The antibody Fv in this series covered a largely helical patch of uS9, a protein of the small ribosomal subunit, from Bacillota. The patch combined hydrophobic and charged side chains on neighbouring helices with a loop bearing a glutamate and a little adjoining strand.

Target: MAQVQYSGTGRRKNAVARVRLVPGTGKITVNNKDVEEYIPHADLRLVINQPFGVTETAGSYDVMVNVNGGGYAGQAGAIRHGISRALLEVDPDFRAPLKRAGLLTRDSRMVERKKPGLKKARKASQFSKR

Starting design: VH: QVQLQQSGPRLVRPSQTLSLTCAISGDSMTSTSTMWSWIRQSPSRGLEWLGRTLYLGFFKNDYAVSVKSRITVNPDTSRNQFTLQLNSVTPEDTALYYCARLRISEDGSGFNYWGQGTLVTVSS VL: QSALTQPASVSGSPGQSITISCTGTSSDVVIFLTLTWYQQHPDKAPKVLLYYVDIRASGVSSRFSGSKSGNTASLTISGLQAEDQADYHCSSYLLSNTYVFGGGTKLTVL

The two are predicted to dock like this:
């Protein structure tokens, strides 16, 4: 039988990402390039991986992405959104943690705004995200 | 109701392999996105997560860096259980060992099903 | 040393409020997406109190609440009672596909 794969489309501003997940070792490919080549900014790669953090499945799926539009930050957000939607096909029980973290909406800002805590995880430069 | 029942020897000599088994009732090892872990506790280290097996249509194992070179977690679907093997033990591996289940659900998260615990002493 | 740091002990009198801190690294936002608090009485396995920083597990008293600010999550116990005397642990999932526990905090109810 063919390998099971899960899919989702994500959007942020002008960026659109088509995401596919298959069980694997955590390899992420974006537009036929390794994610570290495509998005050299470590902060944005952390953004992309947040859905795997809240579902506690990091390193468990290989990710293939076709993305266009927007800049790198918009594309990272679109990829994160697409991964989150694909994870709903993996297990519907992932909806609660993904929704709680604000990862199922296009304009998903960090949950820290809902409660006191870390702030600033935006854009191009930071000493940290909070 | 989910229950985790541990078994294995309570005394192990240095340099030998510590081996423990966790038998599961009320749930299946092959439930998707269910995480089956070993956690130990000692006065000097507190709670220490050692590793897990996660079912994704196949089993994927993840291990704590501190023990990664010595640990194996083995799922056994035919007996609905999973084992811990920790090689080359020293007295610093003396601890109370637990198995635990984590599944993410709409009712919550976290390690909320634990075995009864096995106090393992490593000494000559 | 653990990536999550807790005070070794705290104490309070019946009826008072106390707070137990859990401090992580400043750059690991994921730690505070999955931050979980456990209560552990002697000779028993830990029991989940709060998950996702501030969501109470089923059956947990509203006297237990959670918050976070910066790199520190806090567990607050109001209206201290004798049965609150226990060890308290924080934990989180890391993107390295591992879990970490804080060192634990012994709460003494005076």
């Amino acid at each position: 039988m063919a390998q099971v794969q899960y899919s989702g489309t994500g959007r942020r501003k002008n960026a659109v990402a088509r995401v596919r997940l298959v069980p694997g070792t955590g390899k992420i490919t974006v537009n036929n390039k390794d994610v570290e080549e495509y998005i050299p900014h470590a902060d944005l790669r952390l953004v992309i991986n947040q859905p795997f953090g809240v579902t506690e499945t990091a390193g468990s799926y290989d990710v293939m992405v076709n993305v266009n539009g927007g800049g790198y930050a918009g594309q990272a957000g679109a990829i994160r959104h697409g991964i989150s939607r694909a994870l709903l096909e993996v297990d519907p029980d992932f909806r609660a943690p993904l929704k709680r973290a604000g990862l199922l909406t296009r304009d998903s800002r960090m949950v820290e705004r809902k409660k006191p805590g870390l702030k600033k995880a935006r854009k191009a430069s930071q000493f940290s995200k909070r | 109701q989910v229950q985790l029942q541990q078994s294995g020897p309570r005394l192990v000599r240095p340099s030998q392999t510590l081996s423990l088994t966790c038998a599961i009732s009320g749930d299946s090892m092959t439930s998707t996105s269910t995480m089956w872990s070993w956690i130990r506790q000692s006065p000097s280290r507190g709670l220490e997560w050692l590793g897990r097996t996660l079912y994704l249509g196949f089993f994927k194992n993840d291990y704590a860096v501190s023990v990664k070179s010595r640990i194996t977690v083995n799922p056994d679907t035919s007996r609905n259980q999973f084992t811990l093997q920790l090689n080359s033990v020293t007295p610093e591996d003396t601890a109370l060992y637990y198995c635990a289940r984590l599944r993410i659900s709409e009712d919550g998260s976290g390690f909320n099903y634990w075995g009864q615990g096995t106090l393992v002493t490593v000494s000559s | 040393q653990s990536a999550l740091t807790q005070p070794a002990s705290v104490s309070g009198s019946p009826g008072q409020s106390i707070t137990i801190s859990c401090t992580g690294t400043s750059s690991d936002v994921v730690i505070f997406l999955t931050l979980t608090w456990y209560q552990q009485h002697p000779d028993k396995a830990p029991k989940v109190l709060l998950y996702y920083v501030d969501i109470r597990a089923s059956g947990v008293s509203s006297r237990f609440s959670g918050s976070k600010s910066g790199n520190t999550a806090s567990l607050t116990i109001s209206g201290l009672q004798a049965e609150d005397q226990a060890d308290y642990h924080c934990s989180s999932y890391l993107l390295s596909n591992t879990y970490v526990f804080g060192g634990g905090t012994k709460l003494t109810v005076l």

Every structure and binding outcome here was predicted by computer, and none was measured. Numbering runs sequentially along each chain, without an antibody scheme. Binder residues carry VH or VL, and all others belong to the target.

In the starting model, both chains converged on the loop residue E56. The second VH loop reached toward P23 and S60, the third lay against F94 and P97, and VL spanned the surface from N49 to R100.

The first mutant was VL Y52D, replacing a tyrosine that rested against P97 and R100. It was predicted to bind worse than the start and was set aside. The Fv took up a different pose, with the aspartate against G71. An acid might seem a natural partner for R100, but this position probably preferred a nonpolar surface.

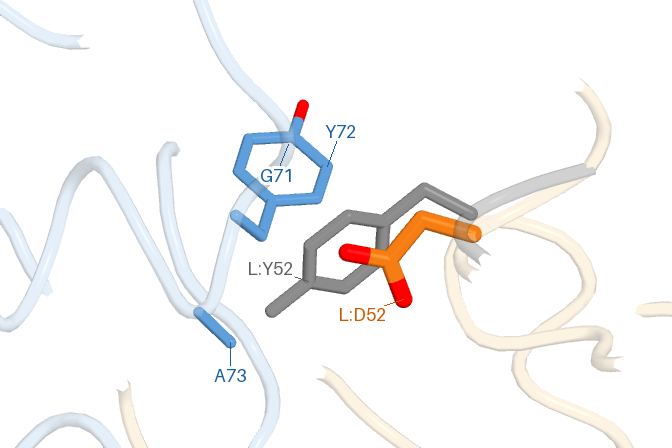
VL Y52D near target G71, Y72 and A73, with the old binder laid onto the new pose, the old side chain in gray, the new in orange and target residues in blue. These views use one predicted model apiece and draw its polar contacts as dashes; the text goes by what most predictions agree on, which may be fewer bonds.

VH R52N shortened an arginine that hydrogen-bonded to the backbone of E56. Predicted binding was far worse than for the start, and the Fv could not be placed with confidence. Asparagine can also donate a hydrogen bond, but it presumably lacked the reach, and it brought no positive charge to this acidic spot.

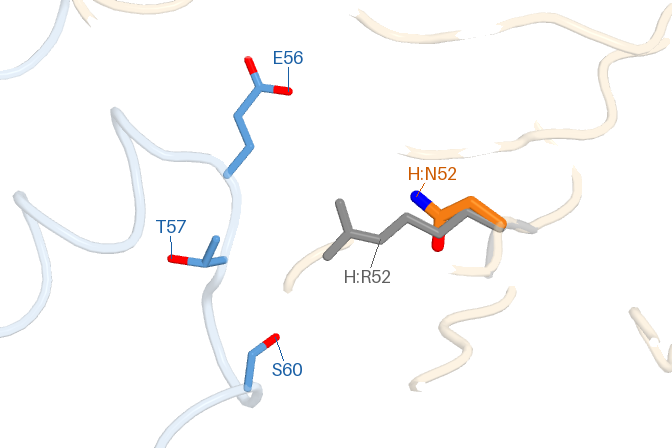
VH R52N laid onto the earlier pose, with target E56, T57 and S60.

Next came VH S105N, at a serine that only grazed D93. This mutant was predicted to bind about as well as the start, which remained the best design so far. The asparagine made fuller contact with D93, apparently to little effect.

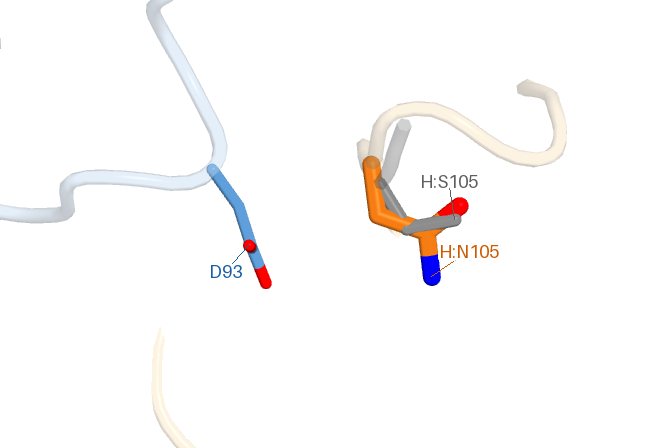
VH S105N beside target D93.

VH I104V took one carbon from an isoleucine nestled among T55, E56, F94 and P97. The mutant was predicted to bind far worse, and no reliable complex emerged. The likeliest reading was that isoleucine filled this partly hydrophobic site closely and valine fell short.

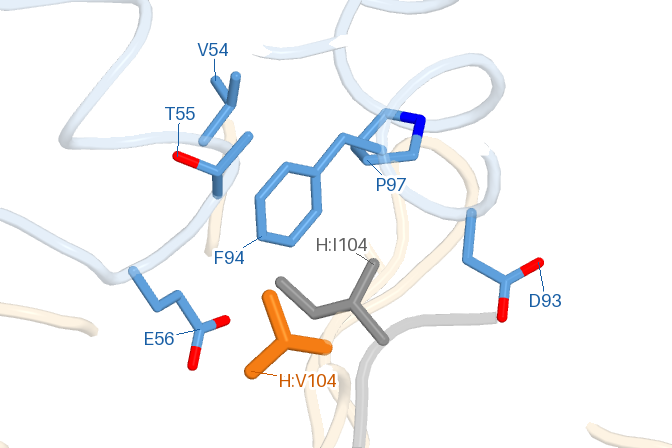
VH I104V laid onto the earlier pose, among target V54, T55, E56, F94 and P97.

VL Y52V exchanged the ring lying on P97 and R100 for a small branched side chain. It was predicted to bind better and became the best design so far. The valine only brushed R100, but the pose shifted: VH S109 gained a hydrogen bond to E56, while VH S33 lost contact with F94. Removing bulk may have let the Fv settle more favorably around the glutamate.

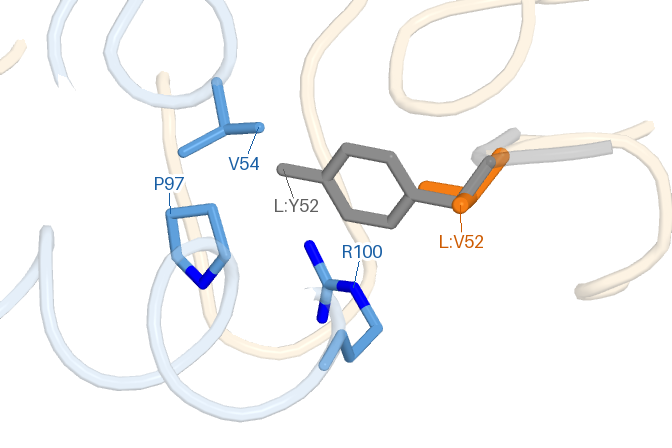
VL Y52V with target V54, P97 and R100.

On that background, VL V52Q put a longer, polar side chain in place of the valine at the fringe of R100. Binding was predicted to be worse, so valine stayed. Yet the glutamine touched P97 and hydrogen-bonded to R100, and VH S33 regained F94, so the added contacts did not explain the loss. Together with tyrosine and aspartate, it suggested that this position was best kept small and nonpolar.

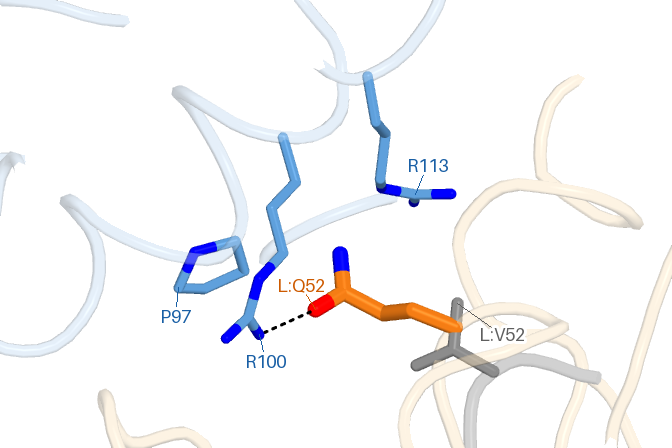
VL V52Q with target P97, R100 and R113.

The next mutant combined VH F58Y, VH G108Y and VH S109F. The phenylalanine had lightly touched P23, the glycine had skimmed R100, and the serine had hydrogen-bonded to E56. The combination was predicted to bind far worse than the best design so far, with no dependable pose. Phenylalanine could not keep the serine's bond, and two new rings may have crowded the loop, though no mutation was tested alone.

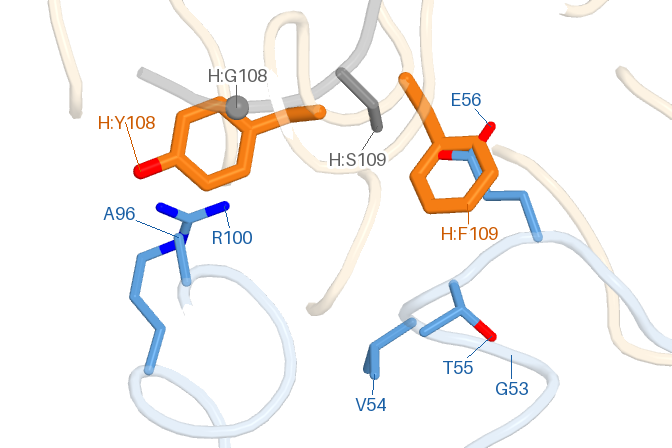
VH G108Y and VH S109F laid onto the earlier pose, near target V54, E56, A96 and R100.

VH L102D, VH E106D and VL Y93W were made together. The leucine had been in marginal contact with E56, and the glutamate's backbone had hydrogen-bonded to R100. The tyrosine had lain over G53, E56 and A58, bonding to the backbone of A58. Predicted binding was far worse, and the placement of the Fv was uncertain. A new acid beside E56 or an oversized indole could each have been responsible.

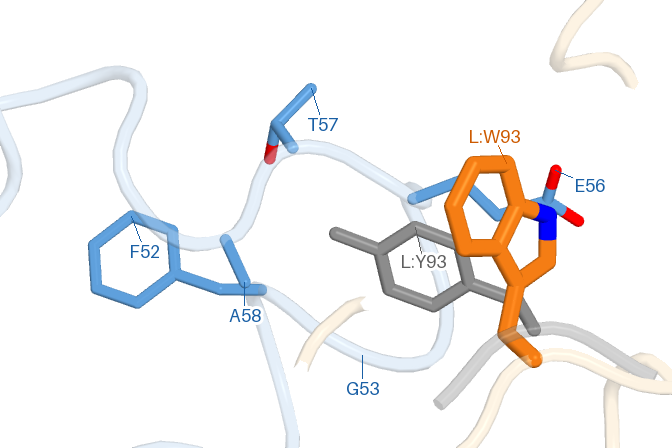
VL Y93W laid onto the earlier pose, with target G53, E56 and A58.

Another mutant carried VL T34R, VL V52Y and VL Y93F, changing a threonine against E56, the valine near R100 and the tyrosine bonded to A58. It was predicted to bind far worse. The arginine formed a salt bridge with E56 and bonded to the backbones of G53 and V54, and the restored tyrosine again met P97 and R100. However, the phenylalanine kept only E56, VH S109 lost its bond to E56, and VH R103 lost a salt bridge with D93. The new VL contacts seemed to come at the expense of VH.

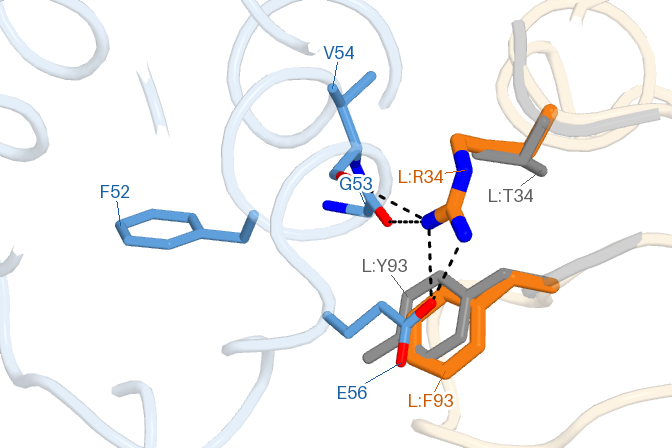
VL Y93F and VL T34R with target G53, V54 and E56, the old binder laid onto the new pose.

VH R52H, VH G108E and VL T34K altered the arginine holding the E56 backbone, the glycine bordering R100 and the threonine touching E56. This mutant, too, was predicted to bind far worse, and it gave no trustworthy pose. Losing the arginine was a plausible cause, given VH R52N, but the other two mutations may have contributed.

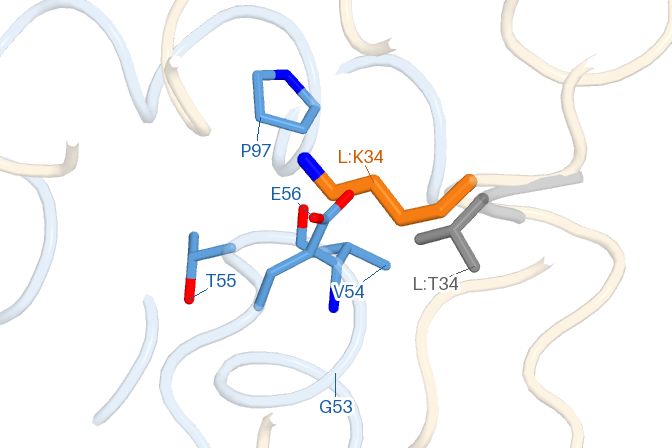
VL T34K laid onto the earlier pose, with target G53, V54, T55, E56 and P97.

Then came VH T32I, VL Y93N and VL Y99N. The threonine had hydrogen-bonded to D91 and both tyrosines had pressed against E56, with VL Y99 also bonding to it. The prediction was for far worse binding, without a well-defined complex. Two asparagines probably could not replace the aromatic walls around E56, and isoleucine had no hydroxyl to offer D91.

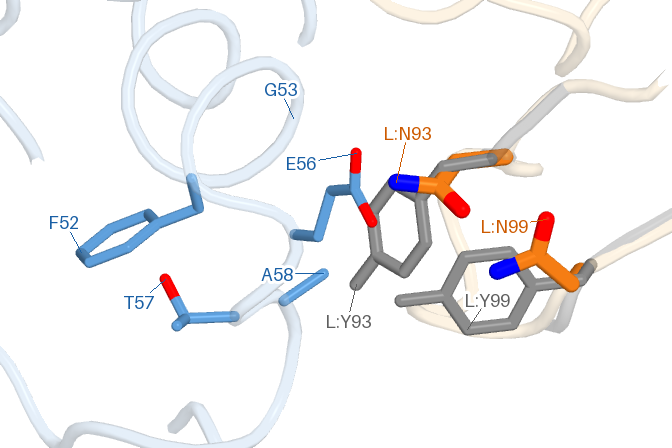
VL Y93N and VL Y99N laid onto the earlier pose, with target G53, E56, T57 and A58.

VL Y93K changed only the tyrosine covering G53, E56 and A58. It was predicted to bind far worse, and its position on the target was unresolved. A flexible positive charge near E56 was apparently no substitute for a flat ring on this loop.

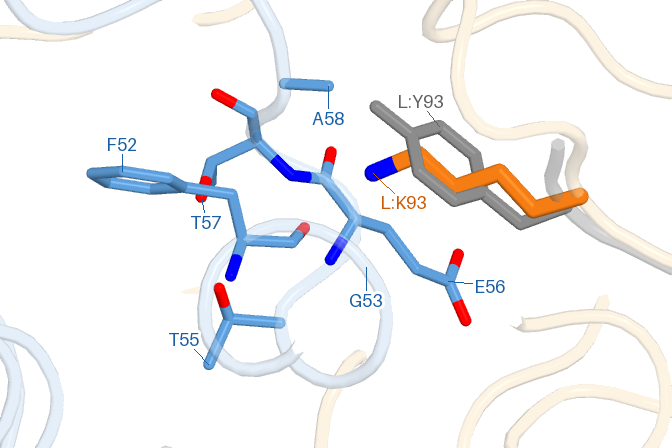
VL Y93K laid onto the earlier pose, with target G53, E56 and A58.

VH R52H, VH I104E and VH S109Q replaced two hydrogen-bond partners of E56, along with the isoleucine against E56, F94 and P97. Binding was predicted to be far worse, leaving VL Y52V as the only mutation carried forward. No convincing pose was found. A carboxylate between hydrophobic residues and another acid would likely be costly, although its effect could not be separated from the others.

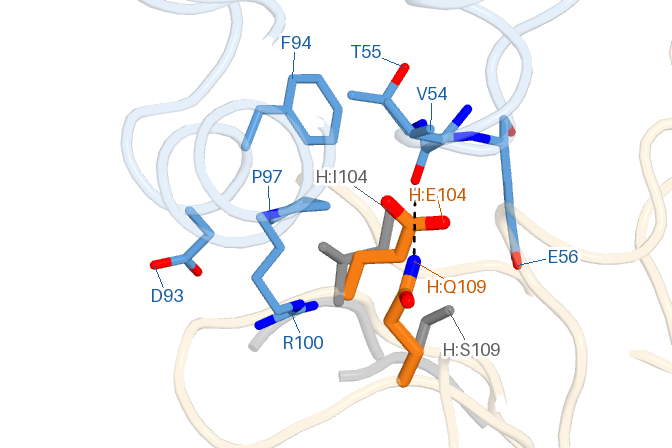
VH I104E and VH S109Q with target E56, D93, F94, P97 and R100.

VH L56I moved the branch point of a side chain that rested on S60. The mutant was predicted to bind better and became the best design so far. Isoleucine kept S60 and also reached the strand residues P23 and Y61. Elsewhere, VH T32 packed against D91 and VH S33 gained a hydrogen bond to D93. With size and hydrophobicity essentially unchanged, shape was the likely explanation.

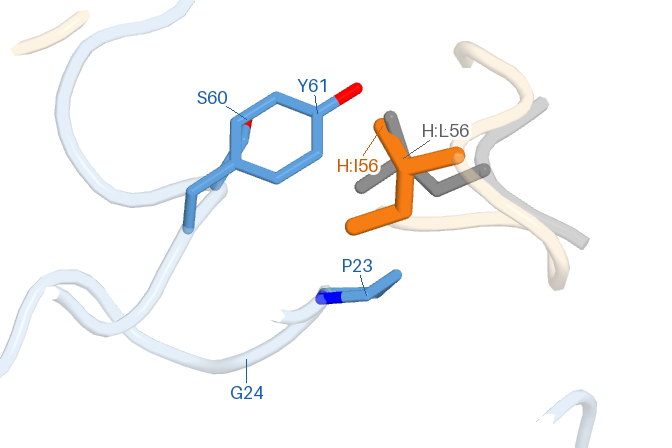
VH L56I with target P23, G24, S60 and Y61.

To that design were added VL I55L, VL Y93F and VL N97A. The isoleucine had just reached R100, and the asparagine had rested on A58. The tyrosine had covered G53, E56 and A58 while bonding to the backbones of T57 and A58. This mutant was predicted to bind better, and all three mutations were kept. Phenylalanine preserved the ring's packing without the hydrogen bonds, while leucine and alanine made only glancing contact with R100 and A58, respectively. The hydroxyl thus seemed dispensable here, but the contacts did not explain the gain, and no single mutation could be credited.

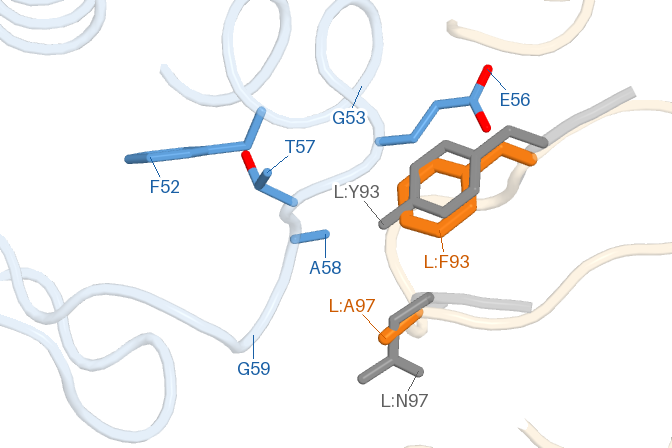
VL Y93F and VL N97A with target G53, E56, T57, A58 and G59.

That mutant was the best overall and was predicted to bind far better than the start, with a confidently modelled interface. It carried VH L56I, VL Y52V, VL I55L, VL Y93F and VL N97A.

Final design: VH: QVQLQQSGPRLVRPSQTLSLTCAISGDSMTSTSTMWSWIRQSPSRGLEWLGRTLYIGFFKNDYAVSVKSRITVNPDTSRNQFTLQLNSVTPEDTALYYCARLRISEDGSGFNYWGQGTLVTVSS VL: QSALTQPASVSGSPGQSITISCTGTSSDVVIFLTLTWYQQHPDKAPKVLLYVVDLRASGVSSRFSGSKSGNTASLTISGLQAEDQADYHCSSFLLSATYVFGGGTKLTVL

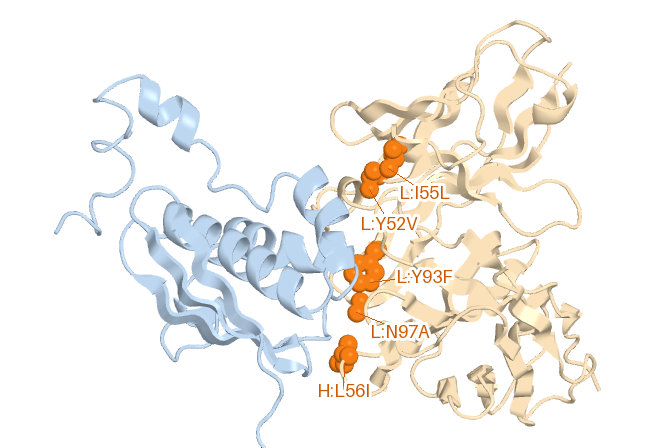
The final complex, with the target in pale blue, the binder in pale orange and the side chains that differ from the start as orange spheres.

The predictions favored a binder that enclosed E56 with packing and hydrogen bonds: a long arginine at VH 52 for its backbone, a small serine at VH 109 and a tyrosine at VL 99 for its side chain, and a phenylalanine or tyrosine ring at VL 93. The evidence for VH 109 and VL 99 came only from contacts and combined mutations. Around this centre they favored well-fitted hydrophobic side chains, with isoleucine at VH 104 against F94 and P97, isoleucine at VH 56 against P23 and Y61, and a compact valine at VL 52 beside R100. In the final model, VH T32, VH S33 and VH R103 supplied polar partners for the acidic pair D91 and D93.

They disfavored shortening VH R52 or VH I104, putting a bulky or polar residue at VL 52, and giving up the ring at VL 93. Mutants that added charge or bulk around E56 were all predicted to bind far worse, even the one that formed a salt bridge with it.